Notes on a designed binder for a radical SAM protein

The target was a radical SAM protein, or possibly one domain of it. Radical SAM enzymes use an iron-sulfur cluster and S-adenosylmethionine to start radical chemistry. The binder was a small designed protein of 92 residues.

Target sequence: MDGVKVSIKAYTDDIHRYYTGKSNKRVLKNFKRIYEEGIKLSTETVFIPGCVDVIEIRKIAEFISSVDENIPLRIDAYWPVSCDDWRAPTREEVLSAVKEARKYLNNVSFIAGDESTEGR

The site on the target had three parts: an edge strand, G3 to S7; a short helix carrying H16, R17 and T20; and a longer helix running from R26 to E37. Much of it was positively charged, through K5, K9, R17, K22, R26 and R33. D2 and E37 were the negative exceptions, and V4, V27, I34 and I39 offered nonpolar surface.

Starting binder sequence: MSARERELLRVLALLMRMVEDALLDPDIDPSDIDFGGLEYTNSDGNTIAVRPVPSDDPSVVIYEITVRVNGRIYEYLFIKRDGVLYRYFRPV

The predicted pose of the binder on its target:
Amino acid sequence: MDGVKVSIKAYTDDIHRYYTGKSNKRVLKNFKRIYEEGIKLSTETVFIPGCVDVIEIRKIAEFISSVDENIPLRIDAYWPVSCDDWRAPTREEVLSAVKEARKYLNNVSFIAGDESTEGR
Amino acid sequence: MSARERELLRVLALLMRMVEDALLDPDIDPSDIDFGGLEYTNSDGNTIAVRPVPSDDPSVVIYEITVRVNGRIYEYLFIKRDGVLYRYFRPV
């Protein structure tokens, strides 16, 4: 698909700073600027249980829909690749976030994560 | 120049301005900026990606825009050091 893909790691600035160490203000501002230039947008975010969870994903979906409800959002399951204390979500947890996001957006997809066992 | 080539150049110019504006904004700490991993792709397989480049010097902030078009790779480097923005371009 032609366009710019933007990673919106969180809508709430404090959560974004906790997750990334950086503010999301430029992410949100630049998202709107790209849209205003007539450039197609798509988005992605990572579902992290206890961090970027269903409530936060709802806020992300509401923000995107305030710009254009037809902008795609892909919700990826968090995959532990470091010594972080975060766990991978279950498929059911990701689907709950997808269901919530679909209340606001017409195009929500997901990657539920690897079906492999712990330790891959 | 085709419509797709015009869009590619327009997106590149926009992304370059966004990086420059953020790095030159006197009210924003350049090290506190996240661009959201901006990645443009079109149906010809051309891409433009913005990414941070790690620096050993915490007072230096580096961003790279990589353009892939017609099998060629071009890199634009934006380096903020001591309040001054430096720009470099090269084919890779």

In the starting binder, the first helix lay against the target's longer helix, a loop around D32 and D34 reached the positive patch, and a strand around E39 to T41 paired with the target's edge strand. Every structure and every outcome below was computed by prediction at the interface, not measured in a laboratory. Each candidate carried one or more swaps made on the template, meaning the best design so far.

The first candidate carried V11I, V19A, G36F and S43E. In the template, binder V11 packed on target I39, V19 had no lasting contact, G36 paired backbone to backbone with target S7, and the backbone of S43 hydrogen-bonded to target D2. With these four swaps in the binder, it was predicted to be a much poorer binder than the template, which stayed unchanged. The binder could not be placed with confidence, so no new contacts can be read. One possible reason is that a bulky ring did not fit where glycine had been.

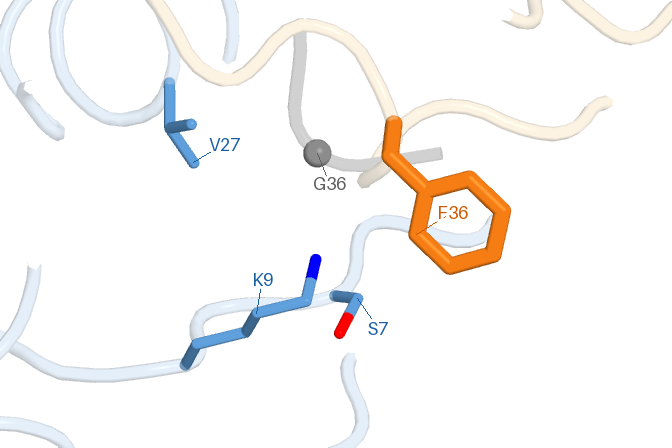
G36F in the binder, modelled on the earlier design's pose, with the old side chain gray, the new one orange and target residues S7, K9 and V27 blue. Only one of the repeated predictions is pictured each time, with dashes for its possible hydrogen bonds; the text counts only contacts that most of the models share.

Next came L15F and T41S. Binder L15, on the helix, had no steady contact, while T41, on the strand, paired through its backbone with target G3. For the binder carrying both, association with the target was predicted to be favored over the template, and both swaps were carried forward. F15 now packed on target V4 and S41 kept the backbone pairing, though binder D34 lost its salt bridge with target K9. The larger aromatic side chain probably helped by covering V4, but the swaps were not tested apart.

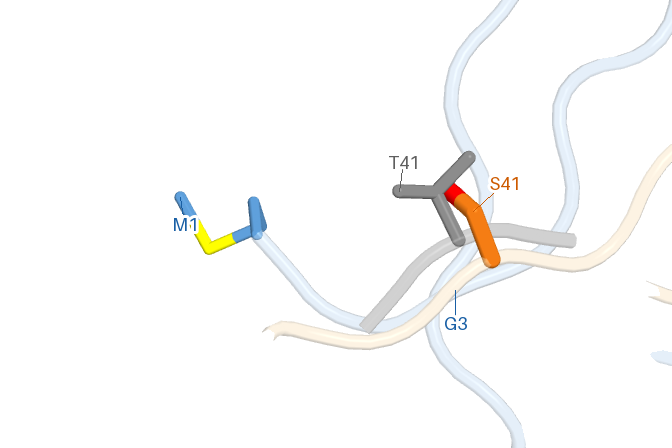
T41S in the binder, beside target residues M1 and G3.

I33E and S41L followed. Binder I33, in the loop, packed on target R26, and S41 held its backbone pairing with G3. Following these swaps, the binder was predicted to bind about as tightly as the template, which was kept. E33 still packed on R26 and added a salt bridge to it, L41 kept the pairing, and D34 regained its salt bridge with K9. Against that, binder D32 lost its side-chain hydrogen bond to the backbone of target S23, so gains and losses may have cancelled.

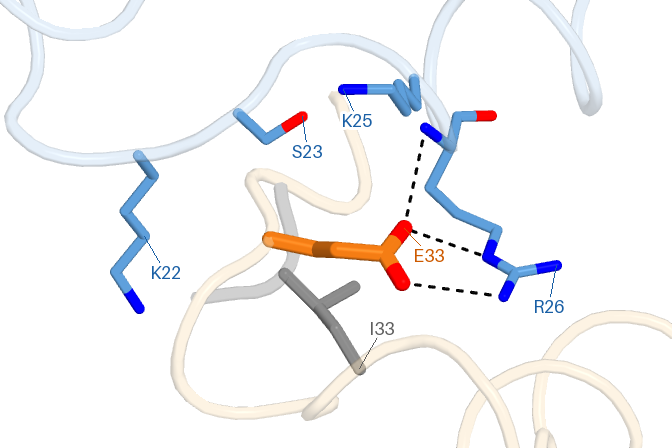
I33E in the binder, with target residues K22, S23, K25 and R26.

Another candidate combined M18Q and D34S. Binder M18 packed on target N30, R33 and I34; D34 hydrogen-bonded to H16 and packed on H16, K22 and V27. Carrying these swaps, the complex appeared far less stable than the template in the prediction, and neither was kept. Q18 held only N30, by packing and a hydrogen bond, and S34 held only K22. Serine also lacks the negative charge that suits this positive patch, which probably contributed.

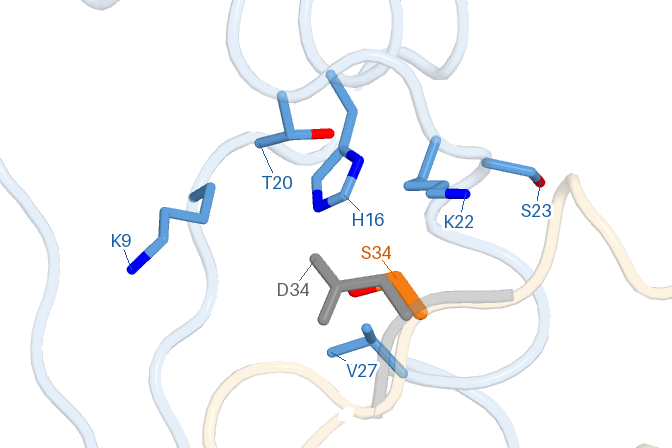
D34S in the binder, with target residues K9, H16, T20, K22, S23 and V27.

D32K and D34R then changed both loop aspartates to positive residues. Binder D32 had formed a salt bridge with target R17 and hydrogen bonds with S23, and D34 had the contacts just described. The short version for this pair: much worse binding expected, and the template stayed. No confident placement emerged. Repulsion from nearby target K9, R17 and K22 is the likely reason.

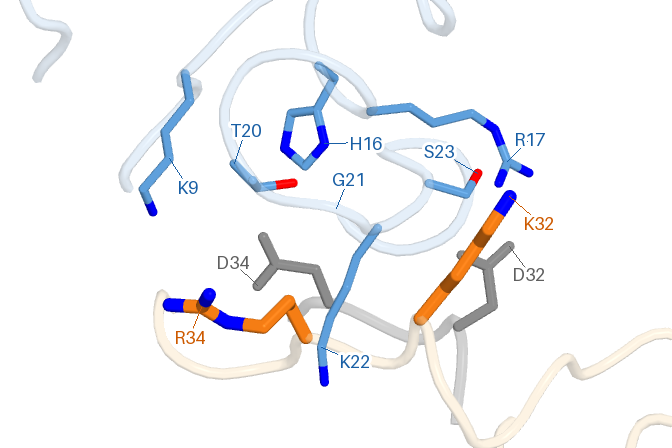
D34R and D32K in the binder, modelled on the earlier design's pose, near target residues K9, H16, R17, T20, G21, K22 and S23.

A22I, D34E, E39R and N42D were tried together. Binder A22 packed on target R26, D34 sat against H16, K22 and V27, E39 paired through its backbone with K5, and N42 packed on D2. Against the template, this candidate was predicted to be far weaker, and it was set aside. I22 and D42 kept their packing, and E34 gained a salt bridge with K9, but R39 lost the backbone pairing and only grazed the target strand. A positive side chain beside target K5 is a plausible cause, though four swaps moved at once.

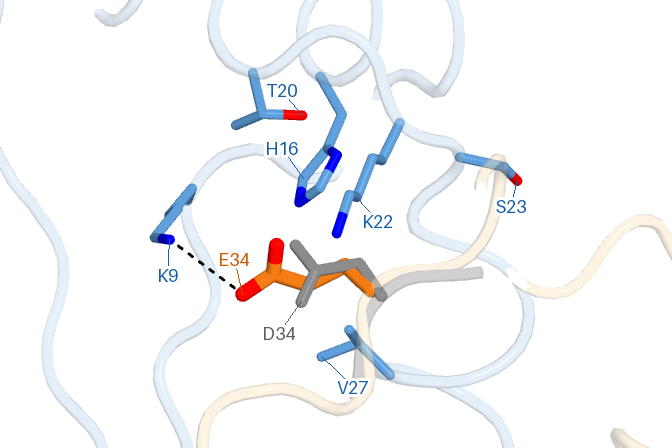
D34E in the binder, with target residues K9, H16, T20, K22, S23 and V27.

The next set was D32Y, F35L, G36Y and E39W. Binder D32 had its salt bridge with target R17 and its hydrogen bonds with S23, F35 lightly touched V27 and N30, G36 paired with S7, and E39 paired with K5. With these swaps in the binder, it was predicted to be a much poorer binder than the template, which did not change. Y32 packed on R17 and W39 kept its pairing, but L35 and Y36 had no steady contact. Tyrosine carries no charge to answer R17, which may be part of the loss.

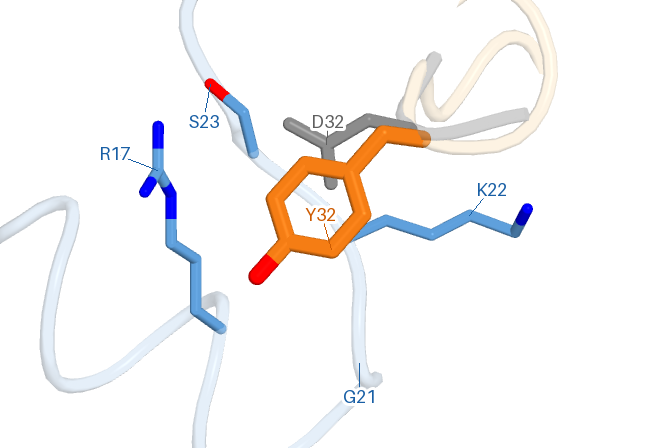
D32Y in the binder, with target residues R17, G21, K22 and S23.

D34R returned, now with S43P. Binder D34 still held H16, K22 and V27 on the target, and the backbone of S43 still bonded to D2. For the binder carrying this pair, association with the target was predicted to be strongly disfavored relative to the template, so neither swap was kept. Again there was no confident placement. Positive charge facing target K9 and K22 is the likeliest problem, although S43P was not separated from it.

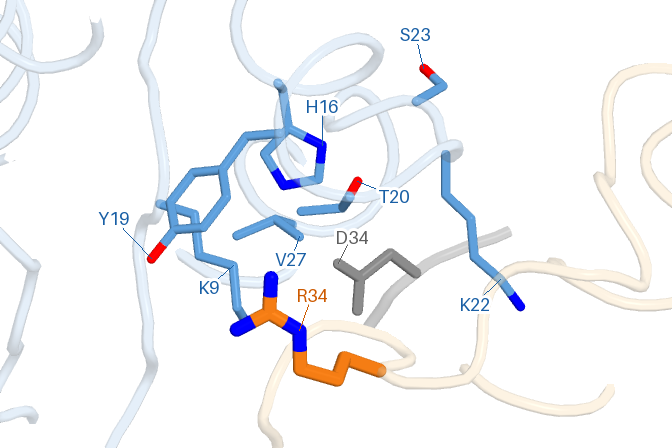
D34R in the binder, modelled on the earlier design's pose, near target residues K9, H16, Y19, T20, K22, S23 and V27.

I33L and S41R revisited two positions. Binder I33 packed on target R26, and S41 paired through its backbone with G3. Following these swaps, the binder was predicted to bind less tightly than the template, which remained in place. Yet L33 and R41 kept those contacts, and D34 regained its salt bridge with K9. Only the side-chain hydrogen bond from D32 to the backbone of S23 was lost, so the contacts do not clearly explain the result.

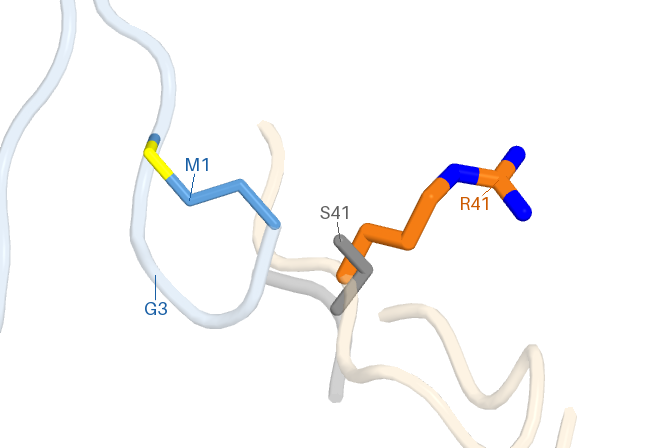
S41R in the binder, with target residues M1 and G3.

R17E and S31H came next. Binder R17, on the helix, sat near target R33, positive against positive, while S31 only brushed K22. Carrying these swaps, the complex appeared more stable than the template in the prediction, and both were carried forward. E17 formed a salt bridge with R33, H31 still only brushed K22, and D34 regained its salt bridge with K9, while binder D21 gave up its own with R33. Turning repulsion into attraction at R33 is the likely reason.

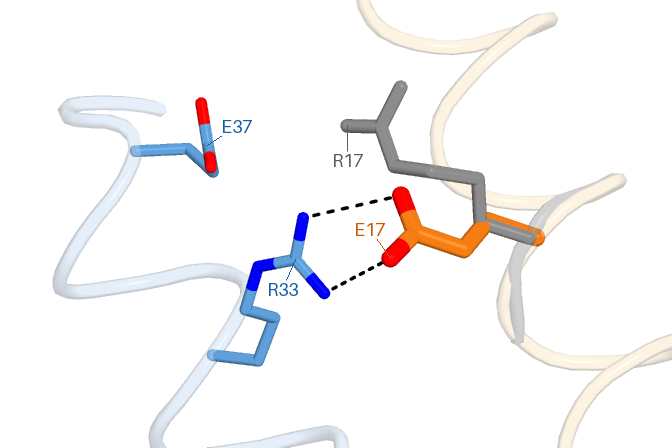
R17E in the binder, with target residues R33 and E37.

M18F was paired with P58G. Binder M18 packed on target N30, R33 and I34; P58 had no steady contact. The short version: little or no change in binding expected, and the template was kept. F18 packed on the same three residues, and G58 still touched nothing steadily. Phenylalanine is nonpolar like methionine, which fits the even result.

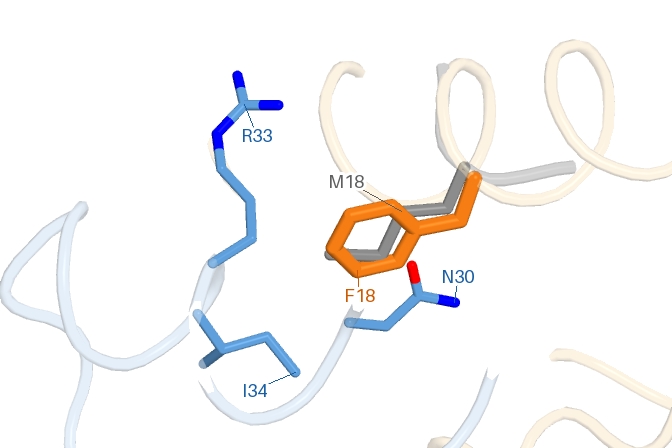
M18F in the binder, with target residues N30, R33 and I34.

E39N and N42D were next on the binder strand. E39 paired through its backbone with target K5, and N42 packed on D2. Against the template, this candidate was predicted to be weaker, so it was dropped. Both contacts survived, and D21 even gained salt bridges with R26 and K29. Losing a negative side chain beside K5 may have mattered, but N42D also put negative charge near D2.

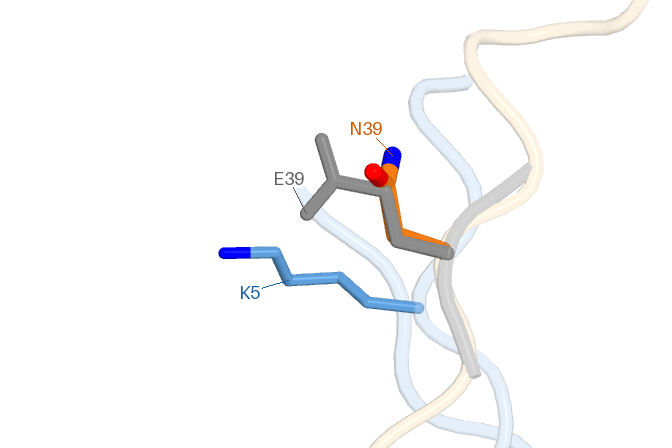
E39N in the binder, with target residue K5.

D21A and E39P followed. Binder D21 only grazed target R26, while E39 paired with K5 as before. With these swaps in the binder, it was predicted to be a poorer binder than the template, which stayed. A21 still grazed R26, and P39 kept the backbone bond and packed on K5. Both swaps removed negative charge near positive target residues, a possible reason that the contacts alone do not prove.

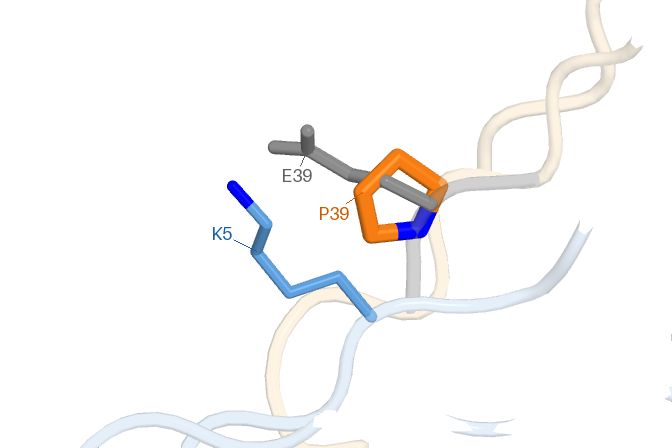
E39P in the binder, with target residue K5.

G36F was then tried with E39D. Binder G36 paired backbone to backbone with target S7, and E39 with K5. For the binder carrying both, association with the target was predicted to be strongly disfavored relative to the template, and neither was kept. D39 kept its pairing, but F36 lost the one with S7 and only grazed S7 and K9. The size of the ring probably disturbed the close approach there.

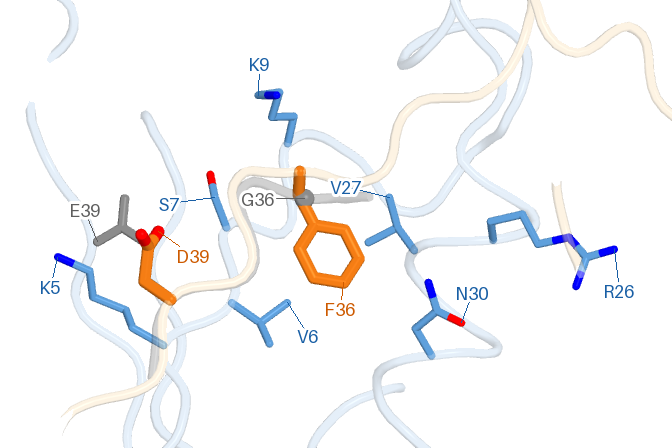
G36F and E39D in the binder, with target residues K5, V6, S7, K9, R26, V27 and N30.

L14K and G36K were combined next. Binder L14 packed on target R33, I34 and E37, and G36 paired with S7. Following these swaps, the binder was predicted to bind far less tightly than the template, which was unchanged. K14 formed a salt bridge with E37 but lost I34 and sat near R33, with like charges facing each other. K36 had no steady contact, although neighboring G37 took up the pairing with S7. Replacing a nonpolar side chain with a charged one was probably costly.

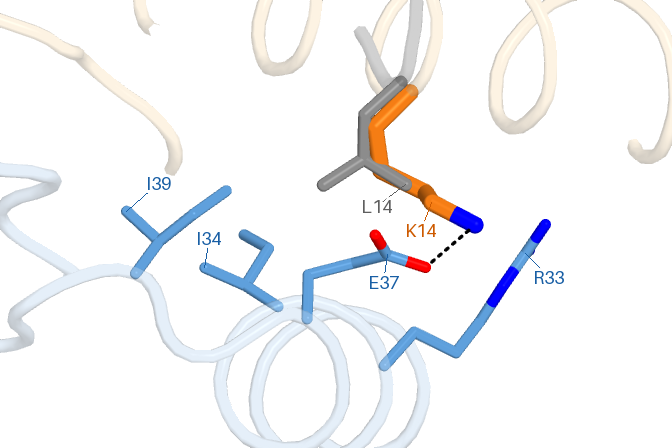
L14K in the binder, with target residues R33, I34, E37 and I39.

A22K and D25G both concerned target R26: binder A22 packed on it and D25 held it in a salt bridge. Carrying these swaps, the complex appeared far less stable than the template in the prediction, and neither was kept. K22 still packed on R26, G25 touched nothing steadily, and D21 gained salt bridges with R26 and K29. Adding a positive charge beside R26 while removing a negative one probably explains much of the loss.

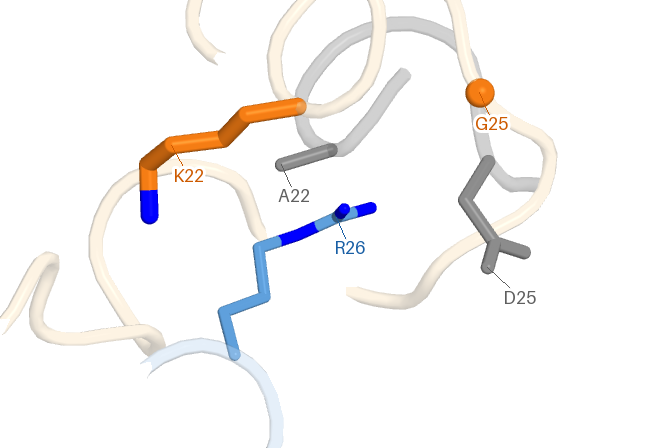
A22K and D25G in the binder, with target residue R26.

L8F, M18L, E64A and V84R were tried together. Only binder M18 touched the target steadily, packing on N30, R33 and I34. The short version: better binding expected, and all four swaps were carried forward. L18 kept N30 and I34 but not R33, the other three new residues still made no steady contact, and S43 gained a side-chain hydrogen bond to D2. These contacts do not show which swap mattered.

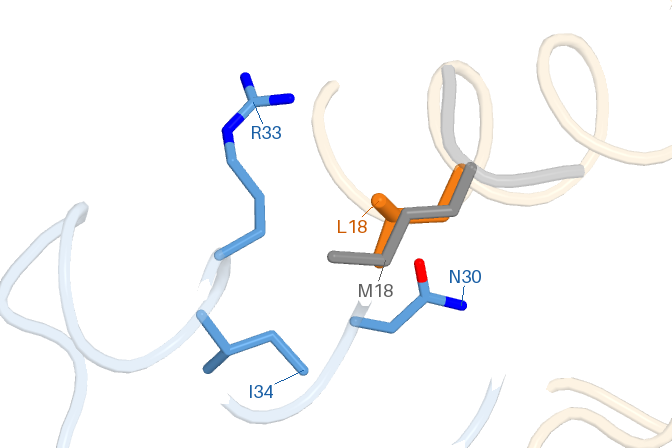
M18L in the binder, with target residues N30, R33 and I34.

That candidate was the overall best, predicted to be far better than the starting binder. It carried L8F, L15F, R17E, M18L, S31H, T41S, E64A and V84R.

Final binder sequence: MSAREREFLRVLALFMELVEDALLDPDIDPHDIDFGGLEYSNSDGNTIAVRPVPSDDPSVVIYAITVRVNGRIYEYLFIKRDGRLYRYFRPV

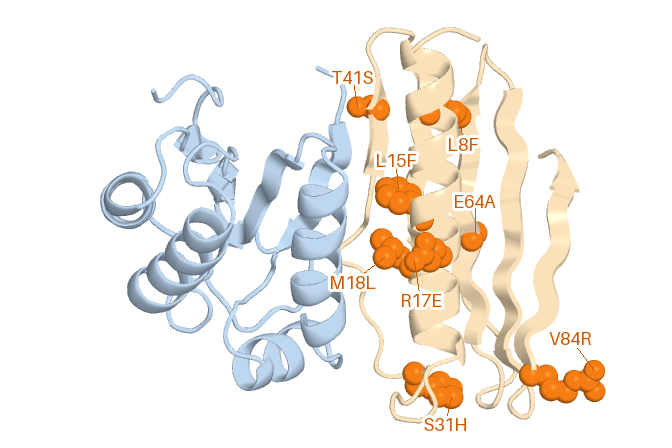
The whole final complex, with the target pale blue, the binder pale orange and the side chains that differ from the start shown as orange spheres.

What did the predictions favor for this target? Along the binder's helix, they favored nonpolar side chains at 14, 15 and 18, facing V4, N30 and I34; at 18, methionine, phenylalanine and leucine all served, while glutamine appeared only in a losing pair. Position 17 favored a negative residue to meet target R33. Position 22 favored small alanine against R26, since isoleucine and lysine both came in losing sets, and D25 looked worth keeping for its salt bridge.

In the loop, aspartate at 32 and 34 matched the target's positive patch, and every set that replaced either one did far worse. Glutamate at 34 kept the charge, but its companions leave its own effect open. Position 36 favored glycine: phenylalanine, tyrosine and lysine all came in sets that fared far worse. On the strand, glutamate at 39 was the safest choice beside K5, while position 41 mainly needed its backbone pairing with G3, which every residue tried there preserved.

What to avoid, then, is added positive charge near K9, R17, K22 and R26, bulk at position 36, and polar or charged replacements in the nonpolar part of the helix. Most swaps were tested in company, so these remain leanings of the predictions, and whether the final design really binds is unknown.